Minibinder mutations against a eukaryotic peroxiredoxin

This site on peroxiredoxin, a peroxide-reducing enzyme, mixes aromatic and aliphatic side chains with polar and charged ones. A binder has to cover the greasy surface without stranding the polar groups around it, and here a 67-residue helical minibinder takes on that problem. All structures and binding outcomes are computed, and none has been checked by experiment.

Target sequence: MSCTRYPRIGQPAPEFKGQAVINGAFKEIKLSDYKGKYVVLFFYPLDFDRAEEFKNIGVELIACSADSHFSHLAWTNVPRNQGGLGQMNIPLLADKSGKISKDYGVYIEEEGITFRGLFIIDNHGKLRQITINDLPVGRSVDETLRLVQAFQFTDEHGEVCPANWRPGKKTIKPSTDASKEFFSKSEN

Starting binder: GDDEPITEREAIAFIRATILNLRAGRLSREEARESLRQLRRYPGFSRRIYRRARRLFRRAGFDDDLF

Predicted starting complex, target first:
């Protein structure tokens, strides 16, 4: 039986709780522990080695896979060129039961693994963006950074980031009066 | 397999990783004790795994208080 529920943009992200490997130790983490910060939750298989760029903009990264926390810890002591994860500076959340993966709509029941899912969750726990790729295609770190920064910007300024917006580019004020002023100038 | 117990191979890989983290100073002894407590309670943990783990820790120079 497939998952009967899907995460929905604009609604609270599905809560999770599980054992994570952090600096070689096990710690239980919950989504609610991250209130006040943007979270990017991503599902294996994926090595996400640009974590520092997210930390620099105040974003918490969490890696998740349908494996035990014992396997996760063992893998951090295997170099990447030998098939391991290497040492990582983000939590490795265990989802051996598949419950978190099912709640996020990425679990592949017959395989016991996940699609390549990535979820942007804002500082209030609201789901703002979903990427789910089929297994052969990885996700873009650059696009993820762009999206998170755009959401942070609109949260702070109340302005709209147009297509292909990047930090430092112009935005659109979401008011009728501002729209009329803009279009009036364009007629000149 | 979501409900599969830990295998001996998986458990021993975890034990070796714990020893490496202790030696490198990445893991405190108290953090290691908690990790080992979780292993002892996990489905599939056995006397065979326990004996191998104890042997590995002793060879690495750690006392019995960890396990």
């Amino acid at each position: 039986m497939s998952c009967t529920r899907y995460p929905r943009i604009g609604q609270p992200a599905p809560e999770f709780k599980g054992q994570a490997v952090i600096n070689g130790a096990f710690k239980e983490i919950k989504l609610s522990d991250y209130k006040g910060k943007y979270v990017v939750l991503f599902f294996y298989p994926l090595d996400f080695d640009r974590a520092e760029e997210f930390k620099n903009i105040g974003v918490e990264l969490i890696a998740c896979s349908a494996d035990s926390h014992f396997s996760h810890l063992a893998w951090t002591n295997v170099p990447r060129n030998q098939g391991g994860l290497g040492q990582m500076n983000i939590p490795l959340l265990a989802d051996k039961s598949g419950k978190i993966s099912k709640d996020y709509g990425v679990y592949i029941e017959e395989e016991g693994i996940t699609f390549r899912g990535l979820f942007i969750i804002d500082n209030h726990g609201k789901l703002r963006q979903i990427t789910i790729n089929d297994l052969p295609v990885g996700r873009s770190v650059d696009e993820t950074l762009r999206l998170v920064q755009a959401f942070q910007f609109t949260d702070e300024h109340g302005e709209v980031c147009p297509a292909n917006w990047r930090p430092g580019k112009k935005t659109i004020k979401p008011s009728t009066d501002a729209s009329k002023e803009f279009f009036s100038k364009s007629e000149n | 397999g979501d409900d599969e117990p830990i295998t001996e191979r998986e458990a021993i890989a975890f034990i070796r990783a714990t020893i490496l983290n202790l030696r490198a100073g990445r893991l405190s002894r108290e953090e290691a004790r908690e990790s080992l407590r979780q292993l002892r309670r996990y489905p599939g943990f056995s006397r065979r795994i326990y004996r191998r783990a104890r042997r590995l820790f002793r060879r690495a120079g750690f006392d019995d208080d960890l396990f």

Each design is made from, and compared with, the best one so far, called the parent sequence. Mutations are always in the binder.

1. L27V shortens a loop leucine that rests against target Ala25. The predicted effect is a much tighter hold on the target, and this design becomes the parent sequence. Val27 lies against target Gly24 instead. The smaller side chain may let the two loops sit closer, though this shift hardly explains so large a gain.

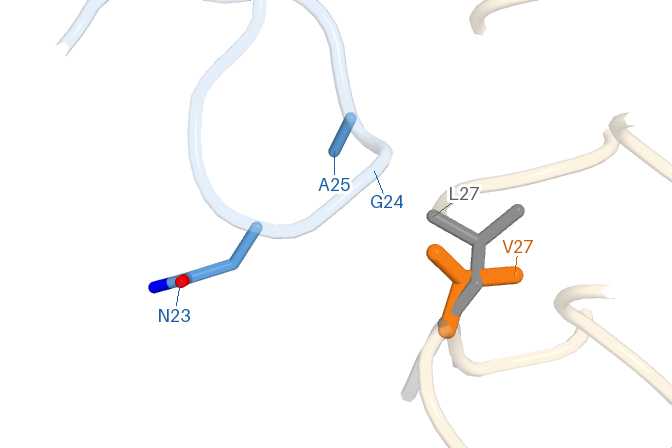
L27V beside target Asn23, Gly24 and Ala25, with the old side chain gray, the new one orange and target residues blue. Throughout, dashed lines are the polar contacts of just the one model drawn; the text goes by what most predictions agree on, which may be fewer bonds.

2. F14L and T18L both alter the first helix, where Phe14 contacts target Phe26, Phe70 and Leu73, and Thr18 grazes Leu73. Following these mutations, the complex is predicted to be far less stable, and the parent sequence stays. No reliable binding arrangement emerges. Leucine may cover the hydrophobic patch less well than a ring, but T18L could also contribute.

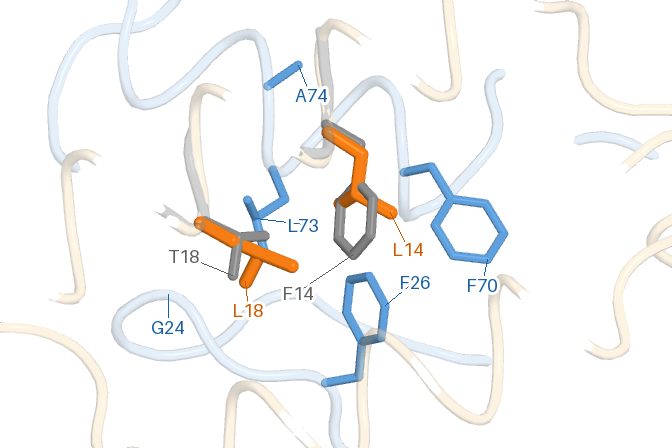
F14L and T18L laid onto the parent's pose, near target Phe26, Phe70, Leu73 and Ala74.

3. E4K reverses a charge lying against target Lys96, and L20V trims a helix residue touching target Asn77. With both made, binding is predicted to be better, and both are carried forward. Lys4 still lies along Lys96, while Val20 only brushes Asn77. Binder Glu10 gains a salt bridge to Lys96, and binder Arg26 loses its hydrogen bond to Asn77. Removing Glu4 may free Lys96 to pair with Glu10, although neither mutation is tested alone.

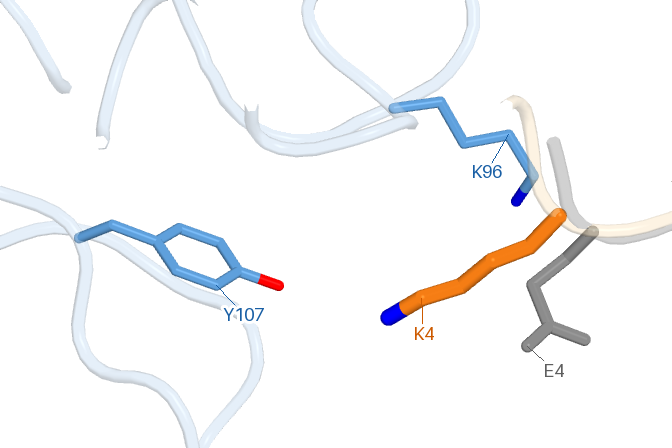
E4K beside target Lys96 and Tyr107.

4. R26K replaces an arginine that skims target Asn23, Asn77 and Gln87, while Y42F removes the hydroxyl from a ring touching target Phe70 and Lys96. The model suggests that binding would be improved, so both join the parent sequence. Lys26 skims only Asn23, Phe42 adds contact with target His69, and binder Lys4 gains a hydrogen bond to target Tyr107. A less polar ring may settle better here, but the credit belongs to the pair.

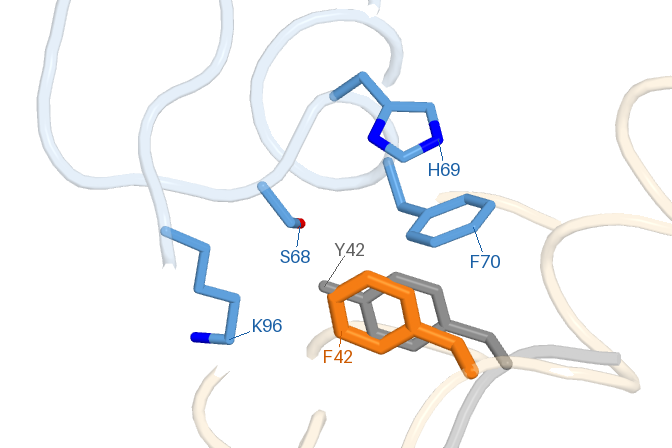
Y42F among target Ser68, His69, Phe70 and Lys96.

5. D3S changes an aspartate that hydrogen-bonds to the backbone of target Ser97, and K26Y changes the lysine at the edge of target Asn23. The variant shows a large loss of predicted affinity and is dropped. Ser3 makes no lasting contact, Tyr26 remains peripheral, and binder Ala17 loses its backbone hydrogen bond to target Asn77. The lost polar anchors are a plausible cause.

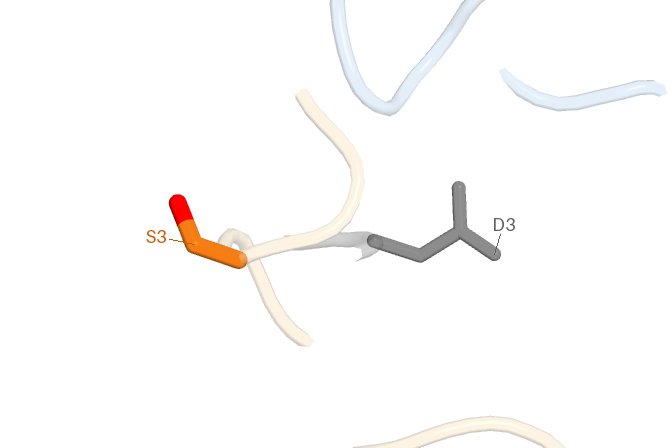
D3S with the old binder laid onto the new pose and no target residue close enough to draw.

6. F14N puts a small amide in place of the ring that meets target Phe26, Phe70 and Leu73. The computed hold is far looser, and the parent sequence is kept. The model cannot place this binder with confidence. This single mutation isolates position 14, and suggests that a short polar group cannot replace its broad nonpolar surface.

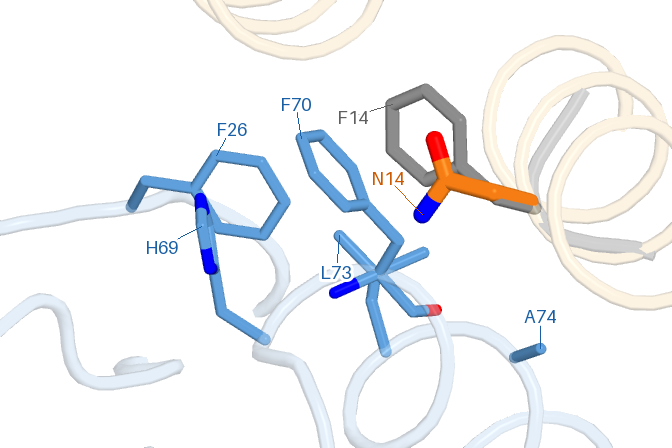
F14N laid onto the parent's pose, near target Phe26, Phe70 and Leu73.

7. A17L enlarges an alanine that sits against target Ala74 and Asn77 and hydrogen-bonds to Asn77 through its backbone. The modelled complex is much less stable, so the mutation is discarded. No dependable pose is found. The two helices probably approach too closely here to admit a leucine.

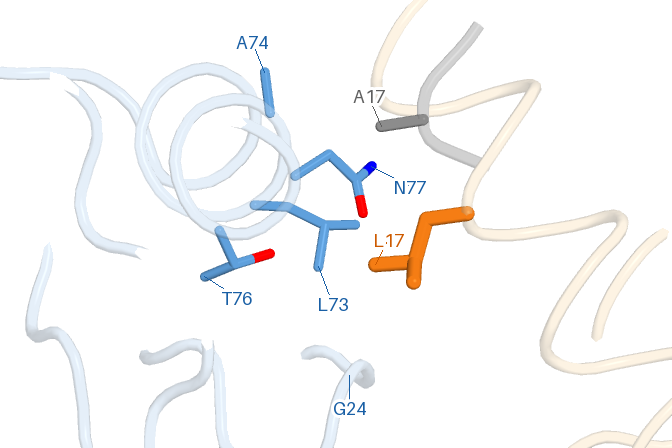
A17L near target Leu73, Ala74 and Asn77.

8. V20P substitutes proline for a first-helix valine that only brushes target Asn77. Binding is predicted to be comparable, and the parent sequence is unchanged. Pro20 keeps that light touch, and binder Val27 picks up target Ala25. Proline usually disrupts helices, but may be tolerated because this position lies late in the helix and contributes little contact.

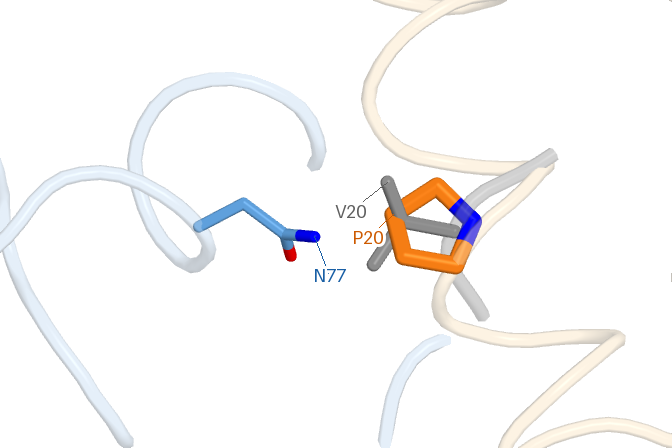
V20P beside target Asn77.

9. P5Q replaces a loop proline in slight contact with target Lys96. Binding would be compromised, according to the prediction, and Pro5 is retained. Gln5 touches Lys96 just as lightly, but binder Asp3 loses its hydrogen bond to the target Ser97 backbone. Proline's rigidity may help hold the N-terminal loop where that bond can form.

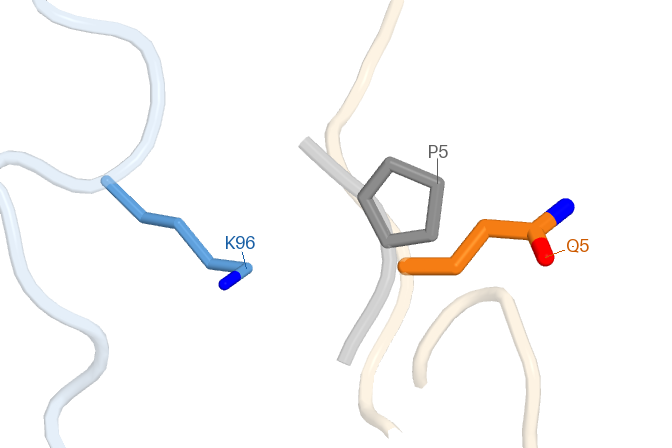
P5Q beside target Lys96.

10. N21H exchanges a helix asparagine that hydrogen-bonds to target Asn77 for histidine. Predicted affinity falls, and the parent sequence stands. His21 keeps a hydrogen bond to Asn77 and adds contact with target Leu73, while binder Val20 sits more fully against Asn77. These contacts do not explain the loss, a reminder that touching more of the target need not help.

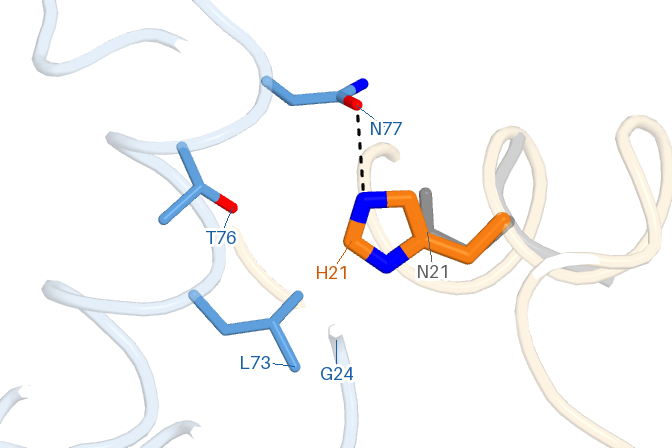
N21H near target Leu73, Thr76 and Asn77.

11. F14Y adds a hydroxyl to the ring facing target Phe26, Phe70 and Leu73, and V20Y enlarges the residue grazing target Asn77. The predicted hold is much looser, and neither is kept. Both tyrosines keep the contacts of the residues they replace. Burying a hydroxyl at position 14 may be costly, but bulk at position 20 could also be responsible.

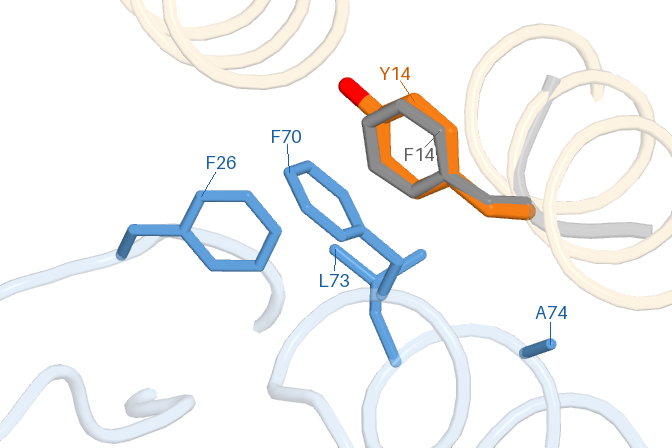
F14Y among target Phe26, Phe70, Leu73 and Ala74.

12. F14R and F42L replace the binder rings that share target Phe70. Phe14 also touches target Phe26 and Leu73, and Phe42 touches target His69 and Lys96. Following these mutations, the computed complex is far less stable, and the parent sequence stays. The binder has no convincing placement. A charge on the hydrophobic patch is probably unfavorable, though the loss of Phe42 may matter too.

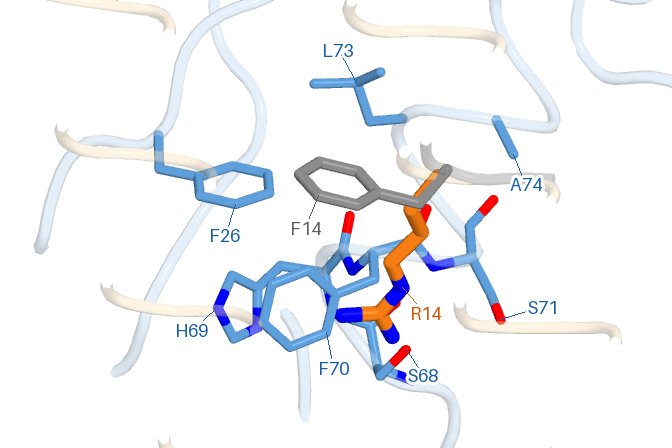
F14R laid onto the parent's pose, near target Phe26, Phe70 and Leu73.

13. F14W enlarges the ring against target Phe26, Phe70 and Leu73, while S35G removes a second-helix side chain touching Phe26. Binding is expected to be comparable, so the parent sequence is not replaced. Trp14 keeps the same partners, Gly35 only grazes Phe26 and Phe70, and binder Val27 loses target Gly24. A large, mostly nonpolar ring appears acceptable, possibly because glycine makes room for it.

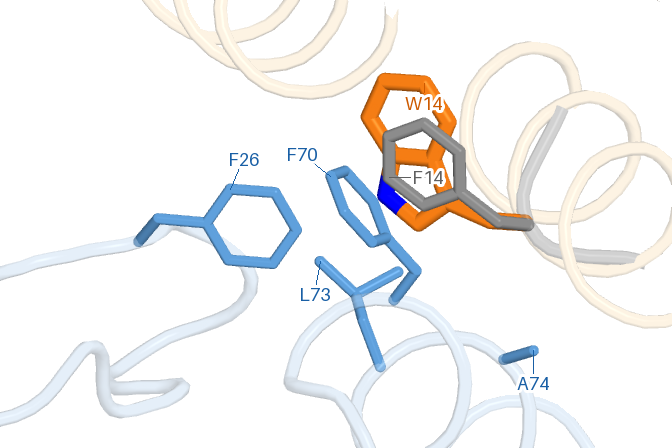
F14W among target Phe26, Phe70, Leu73 and Ala74.

14. D2E lengthens an acidic residue on the fringe of target Ser97. Modelled binding would be essentially untouched, and Asp2 stays. Glu2 makes the same marginal contact, as one might expect of a conservative change near the chain end.

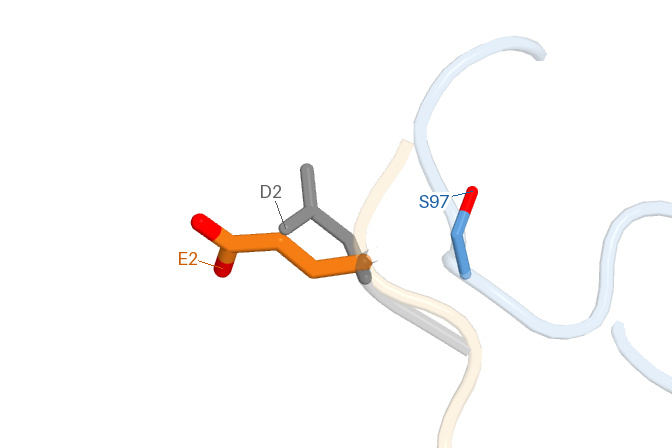
D2E beside target Ser97.

15. A13I places a branched side chain where a first-helix alanine just reaches target Ala74. The result is a loss of predicted affinity, and the mutation is set aside. Ile13 presses more fully against Ala74. As at position 17, extra bulk probably crowds the approach of the helices.

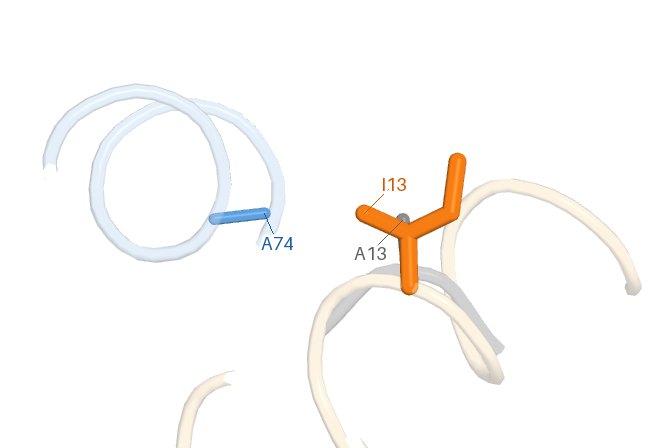
A13I beside target Ala74.

16. D3W replaces the aspartate bonded to the target Ser97 backbone, and F42L replaces the ring against target His69, Phe70 and Lys96. The predicted hold is far looser, and the parent sequence remains. Trp3 lies against target Ser68, His69 and Lys96, Leu42 retains only Phe70, and binder Val27 gains target Ala25. The binder loses the Lys4 hydrogen bond to Tyr107, the Glu10 salt bridge to Lys96 and the Ala17 contact with Ala74. The new packing apparently cannot offset these losses, though the two mutations' effects cannot be separated.

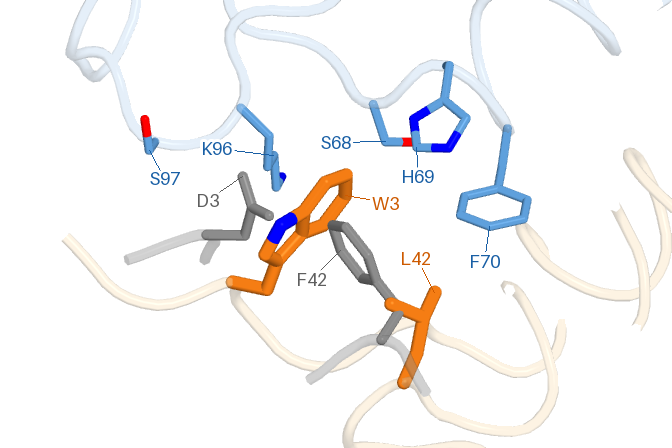
D3W and F42L near target Ser68, His69, Phe70, Lys96 and Ser97.

The best overall is design 4, carrying E4K, L20V, R26K, Y42F and L27V. Its interface is confidently modelled, and it is predicted to bind far better than the starting binder.

Final binder: GDDKPITEREAIAFIRATIVNLRAGKVSREEARESLRQLRRFPGFSRRIYRRARRLFRRAGFDDDLF

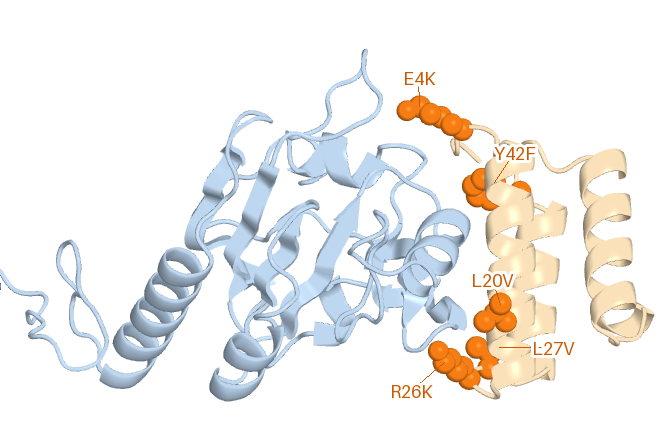
The final complex, with the target pale blue, the binder pale orange and side chains that differ from the start as orange spheres.

The predictions favor a large, nonpolar aromatic side chain at binder position 14, covering target Phe26, Phe70 and Leu73. Phenylalanine suits it, and tryptophan is tolerated alongside Gly35. Binder Ile6, Gln38, Leu39 and Phe42 complete the enclosure of Phe70. Small residues are preferred at binder positions 13 and 17, facing target Ala74, and valine is preferred to leucine at 27, beside target Gly24.

Around this core, the favored binder pairs Asn21 with target Asn77, Gln38 with target Gln19 and His69, and Glu10 with target Ser71 and Lys96. Its N-terminal loop, apparently steadied by Pro5, bonds Asp3 to the target Ser97 backbone and Lys4 to target Tyr107. Binder positions 2 and 20 allow some variation. The predictions argue against small or polar residues at 14, added bulk at 13, 17 or 21, and mutations that give up the loop's polar anchors.